# Antibody Fv design against the glucose-specific PTS transporter subunit IIBC

Target, from the bacterial PTS system glucose-specific transporter subunit IIBC: MRLLKEHQTIVAGLGGKDNIEIVDCCATRLRVTLHQNDKVDKVLLESTGAKGVIQQGTGVQVIYGPHVTVIKNEIEELLGD

Starting Fv, numbered sequentially along each chain: VH: EVQLQQSGAELVKPGASVKLSCTASGFTFNSNHMHWVKQRPEQGLEWIGRINLYSGKIKYDPKFQGKATITADTSSNTAYLQLSSLTSEDTAVYYCARGYNLLYWGQGTTLTVSS VL: DIVLTQSQKFMSTSVGDRVSVTCKASQNVYSRLAWYQQKPGQSPKALIYSASSRASGVPDRFTGSGSGTDFTLTISNVQSEDLAEYFCQQYYSSPYTFGGGTKLEIK

All structures and binding effects described here were predicted by computation, and none was measured.

Step 1. Once heavy-chain S55D/K57M was adopted, the Fv was predicted to bind far more loosely than the starting design, which remained the incumbent. In CDR-H2, K57 had formed salt bridges with target E74 and E77, and S55 had grazed the same residues. The variant could not be placed reliably on the target. Removing a positive charge and adding a negative one beside these glutamates was probably unfavorable, though neither mutation was tested alone.

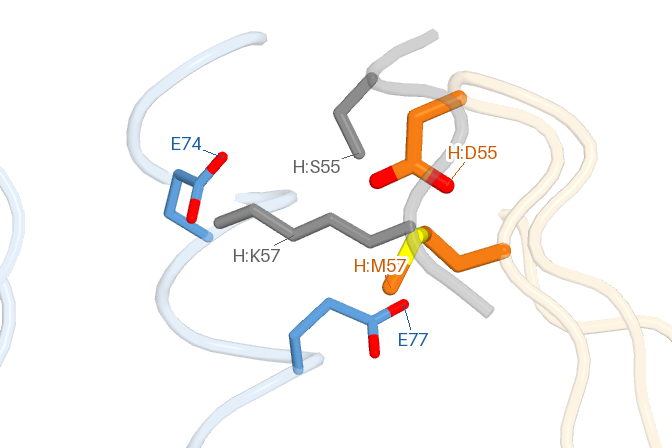
Heavy-chain S55D/K57M near target E74 and E77, with old side chains in gray, new ones in orange and target residues in blue. The close-ups each come from a single predicted structure, whose polar contacts are dashed; the text counts only contacts that most of the models share.

Step 2. Heavy-chain S31N with light-chain S53Y favored predicted binding, and the variant became the incumbent. Both serines had been marginal to the interface. In CDR-H1, N31 now hydrogen-bonded to target T69 and lay against T69 and V70. In CDR-L2, Y53 rested on target E21 and I22 and hydrogen-bonded to E21. Heavy-chain R50 also gained a salt bridge to target E77. The longer side chains appeared to reach surface the serines could not, but their contributions were not separated.

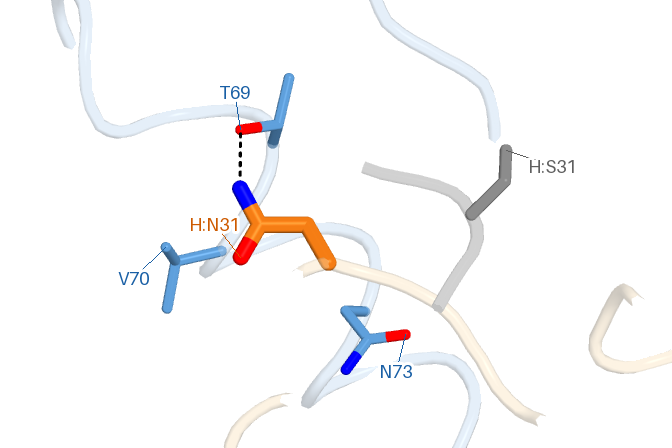
Heavy-chain S31N with target T69, V70 and N73, the old binder superimposed on the new pose.

Step 3. The variant combining heavy-chain S55D and light-chain Y91M was expected to bind much less tightly than the incumbent, and was dropped. S55 had only brushed target E74, as had Y91 in CDR-L3 with target G80, so lost contacts did little to explain why no dependable pose emerged. S55D was shared with step 1, making repulsion from the glutamates a reasonable but unproven suspicion.

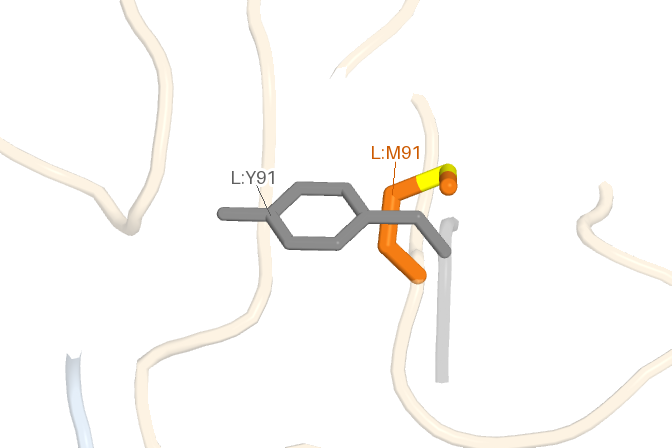
Light-chain Y91M, with no target residue near enough to be drawn.

Step 4. With light-chain R32F/S50K, modelled association was far less favorable, and the incumbent stood. R32 in CDR-L1 had hydrogen-bonded to the backbone of target K17 and I20 while leaning on L79, and S50 in CDR-L2 had bonded to the backbone of target E21. The variant's binding mode was unresolved. Phenylalanine cannot donate arginine's side-chain hydrogen bonds, and lysine may have been too long for the serine's place; either could have contributed.

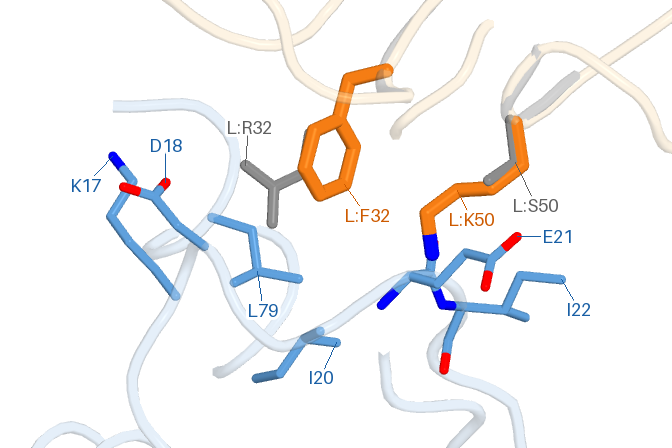
Light-chain R32F/S50K superimposed on the earlier pose, with target K17, D18, I20, E21, I22 and L79.

Step 5. Once heavy-chain R50P was introduced, the Fv was predicted to bind more loosely, so R50 was kept. The arginine's salt bridge to target E77 disappeared, and proline made no lasting contact. Hydrogen bonds from heavy-chain N31, H33 and N52 were also lost, suggesting that proline disturbed the surrounding site as well as removing a useful charge.

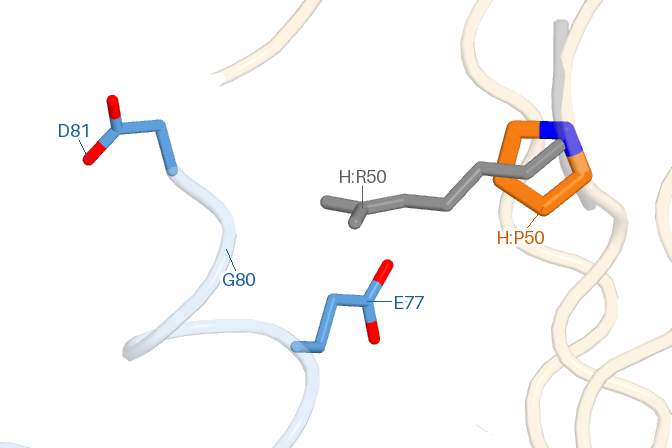
Heavy-chain R50P with target E77, G80 and D81.

Step 6. Light-chain R32G strongly disfavored predicted binding and was discarded. Glycine left no side chain to reach the backbone of target K17 and I20 or to cover L79, and no trustworthy complex was obtained. This single mutation showed that R32 mattered in itself, probably as an anchor, although glycine may also have loosened the loop.

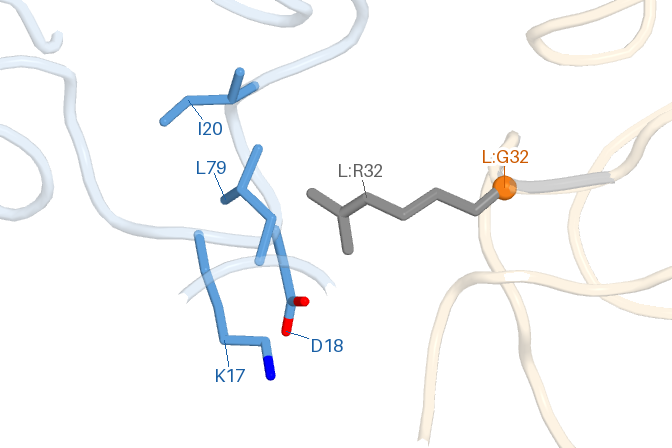
Light-chain R32G superimposed on the earlier pose, with target K17, D18, I20 and L79.

Step 7. The heavy-chain Y100P variant was expected to bind less tightly than the incumbent and was not retained. In CDR-H3, tyrosine had lain across target E76 and L79, whereas proline reached only E76. Hydrogen bonds from heavy-chain H33 to target E77 and from light-chain Y96 to the target G80 backbone also vanished. The smaller ring probably covered the helix less well, and its rigidity may have shifted the loop.

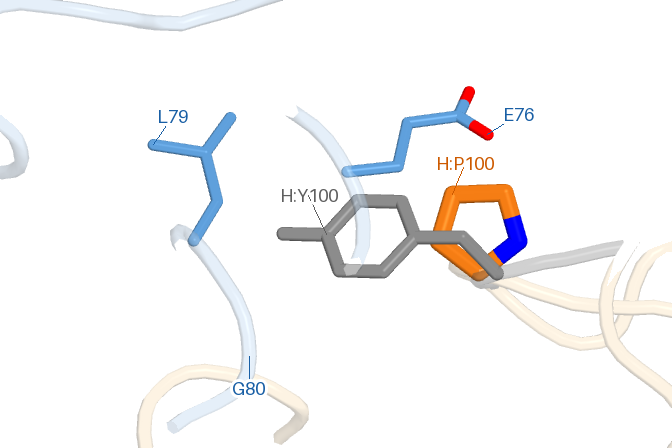
Heavy-chain Y100P with target E76, L79 and G80.

Step 8. Heavy-chain N31S/N52F was predicted to associate far less readily, leaving the incumbent in place. N52 in CDR-H2 had hydrogen-bonded to target N73, E74 and E77. The Fv now took a different pose, with F52 against target E76 and E77, and S31 engaging target K72 where N31 had met T69 and V70. Losing the polar network at position 52 was a plausible cause, but the paired mutations and altered pose prevented firm attribution.

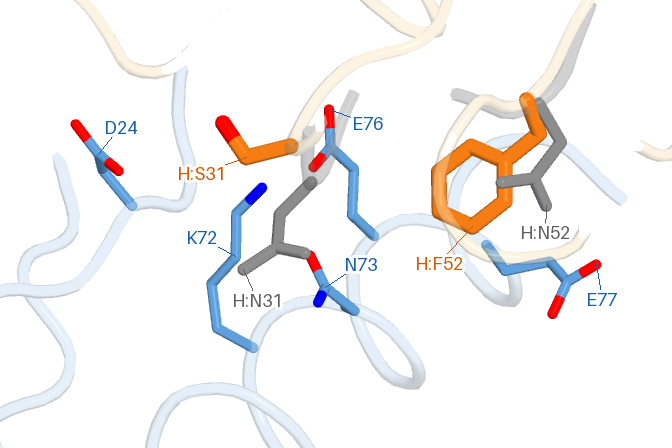
Heavy-chain N31S/N52F with target D24, K72, N73, E76 and E77, the old binder superimposed on the new pose.

Step 9. With light-chain Y49W in place, the Fv was predicted to bind more loosely, and tyrosine was kept. Either ring at this framework position sat against target I22, so the added bulk found no new partner. Heavy-chain contacts were rearranged: F29 and N30 gained some, while N31, N32 and H33 lost hydrogen bonds to target T69 or N73. Tryptophan may have nudged the whole Fv, since the local contact did not explain the decline.

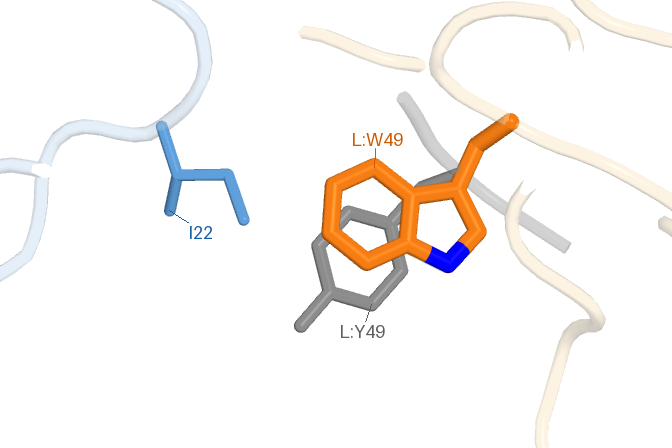
Light-chain Y49W with target I22.

Step 10. Light-chain Y30N, in CDR-L1, favored computed binding and was carried forward in the new incumbent. Tyrosine had touched and hydrogen-bonded to target D18. Asparagine stayed against D18, bonded to its backbone and added a hydrogen bond to target H35, suggesting that a compact amide suited this polar spot. Heavy-chain N30 gained bonds to target D24 and K72. The improvement came despite losing the heavy-chain N31 bond to target T69, the N52 bond to N73 and the R50 salt bridge to E77.

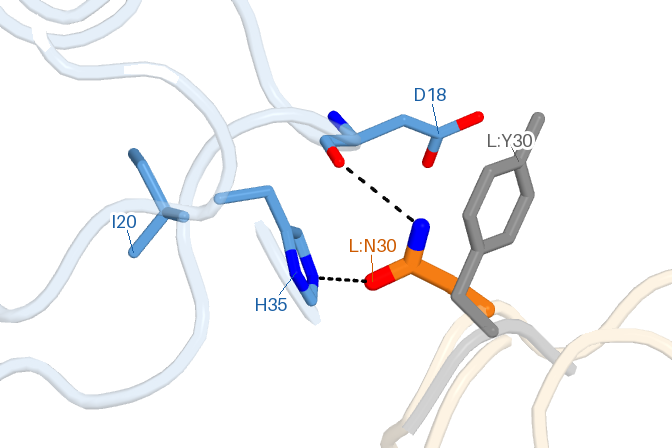
Light-chain Y30N with target D18, I20 and H35.

Step 11. The variant carrying heavy-chain F29L and light-chain R32L was expected to bind much less tightly, and was set aside. F29 in CDR-H1 had scarcely met target T69, whereas R32 still held the backbone of target K17 and I20. No reliable pose was found. Leucine might cover target L79 but could not supply those hydrogen bonds, consistent with steps 4 and 6, although F29L may also have altered its loop.

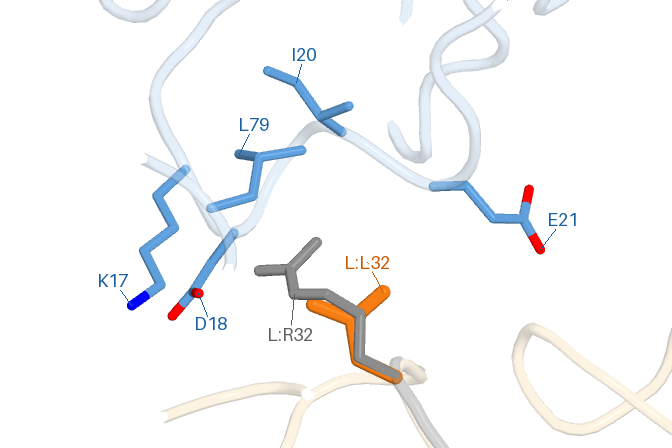
Light-chain R32L superimposed on the earlier pose, with target K17, D18, I20, E21 and L79.

Step 12. With heavy-chain H33Y and light-chain Y92M, modelled association was far weaker, and neither mutation was kept. H33 in CDR-H1 had nestled against target N73 and E77, hydrogen-bonding to E77. Y92 in CDR-L3 had covered target K17 and D18, bonding to K17 through its own backbone and also to D18. The variant's placement was uncertain. Tyrosine may have crowded the histidine's site and methionine lacked the ring and hydroxyl, but the effects could not be separated.

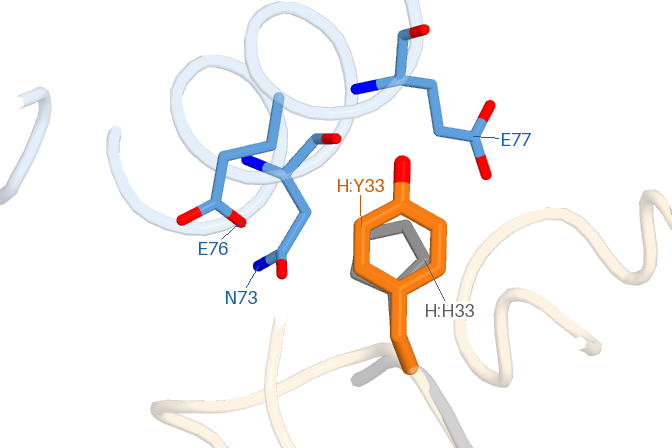
Heavy-chain H33Y superimposed on the earlier pose, with target N73, E76 and E77.

Step 13. Once heavy-chain Y100K was adopted, the Fv was predicted to bind far more loosely, so the incumbent stayed. Tyrosine had rested on target E76, and the lysine variant yielded no credible pose despite offering the opposite charge. Together with step 7, this suggested that the position needed a broad aromatic surface more than a charge partner.

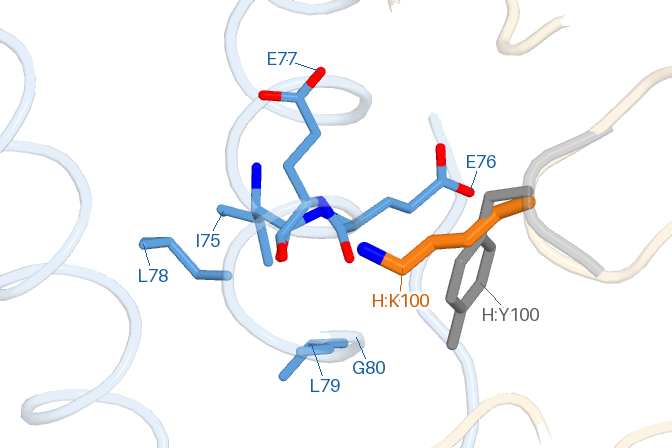
Heavy-chain Y100K superimposed on the earlier pose, with target residues I75 through G80.

Step 14. Heavy-chain N31S/K57R favored predicted binding, and the variant became the incumbent. N31 had by then become peripheral, and the restored serine only skimmed target N73. R57 preserved lysine's salt bridges to target E74 and E77. Heavy-chain R50 regained its bridge to E77 and heavy-chain N30 bonded to N73 through its backbone, while heavy-chain K59 lost a bridge to target D81. Arginine's broader charged group may have suited the glutamates better, though it was not tested alone. The result also pointed toward N52F as the likelier problem in step 8.

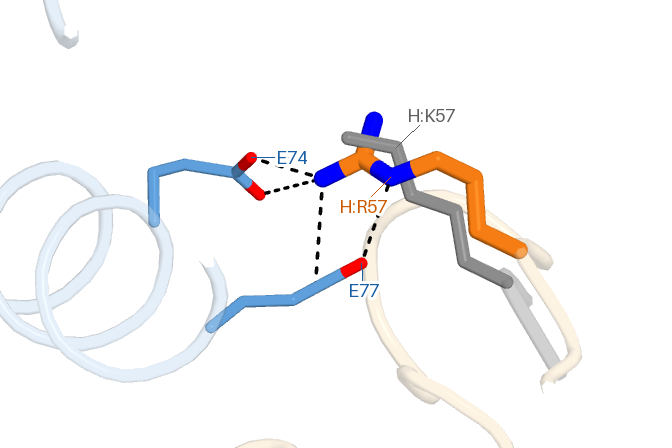
Heavy-chain K57R with target E74 and E77.

Step 15. The heavy-chain N52D variant was expected to bind much less tightly than the incumbent and was rejected. Asparagine had hydrogen-bonded to target E74 and E77; aspartate put a negative charge beside both. Heavy-chain H33 also moved its packing from target N73 to E76. Because the side chains are nearly the same size, repulsion and the loss of a hydrogen-bond donor were the likely explanation.

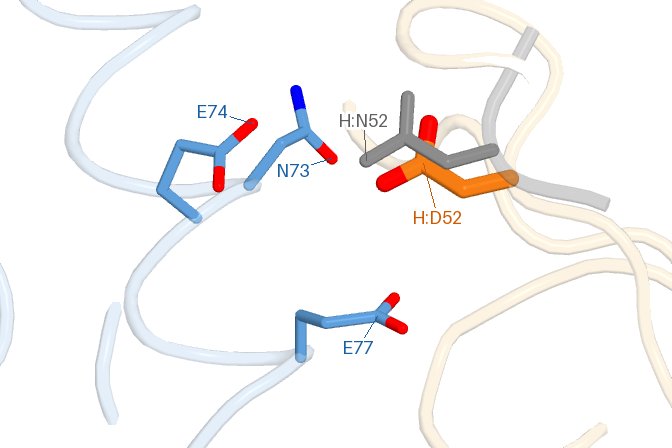
Heavy-chain N52D with target N73, E74 and E77.

The best design was the step 14 variant, which differed from the start by heavy-chain K57R and light-chain Y30N/S53Y. Its interface was modelled with confidence, and its predicted binding was far better than that of the starting Fv.

Final sequence: VH: EVQLQQSGAELVKPGASVKLSCTASGFTFNSNHMHWVKQRPEQGLEWIGRINLYSGRIKYDPKFQGKATITADTSSNTAYLQLSSLTSEDTAVYYCARGYNLLYWGQGTTLTVSS VL: DIVLTQSQKFMSTSVGDRVSVTCKASQNVNSRLAWYQQKPGQSPKALIYSASYRASGVPDRFTGSGSGTDFTLTISNVQSEDLAEYFCQQYYSSPYTFGGGTKLEIK

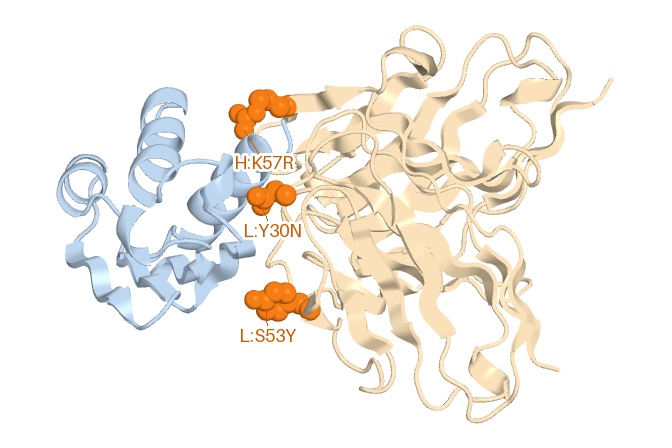
The final complex, with the target in pale blue, the binder in pale orange and side chains that differ from the start as orange spheres.

Against the target's acidic helix, the predictions favored positive charges and hydrogen-bond donors facing E74 and E77: heavy-chain R50, R57 and the neutral amide of N52. Heavy-chain H33 bonded to target E77, and Y100 supplied an aromatic face over E76. On the other side, they favored light-chain R32 reaching the target backbone at K17 and I20, and a small amide at light-chain position 30 between target D18 and H35. The best design also had light-chain Y49, S50 and Y53 along target E21 and I22, and Y92 over K17 and D18, though S50, Y53 and Y92 were only varied in combination.

The predictions argued against aspartate at heavy-chain position 52 and, less certainly, 55; proline at heavy-chain 50; proline or lysine at heavy-chain 100; tryptophan at light-chain 49; and stripping the hydrogen-bond donors from light-chain 32.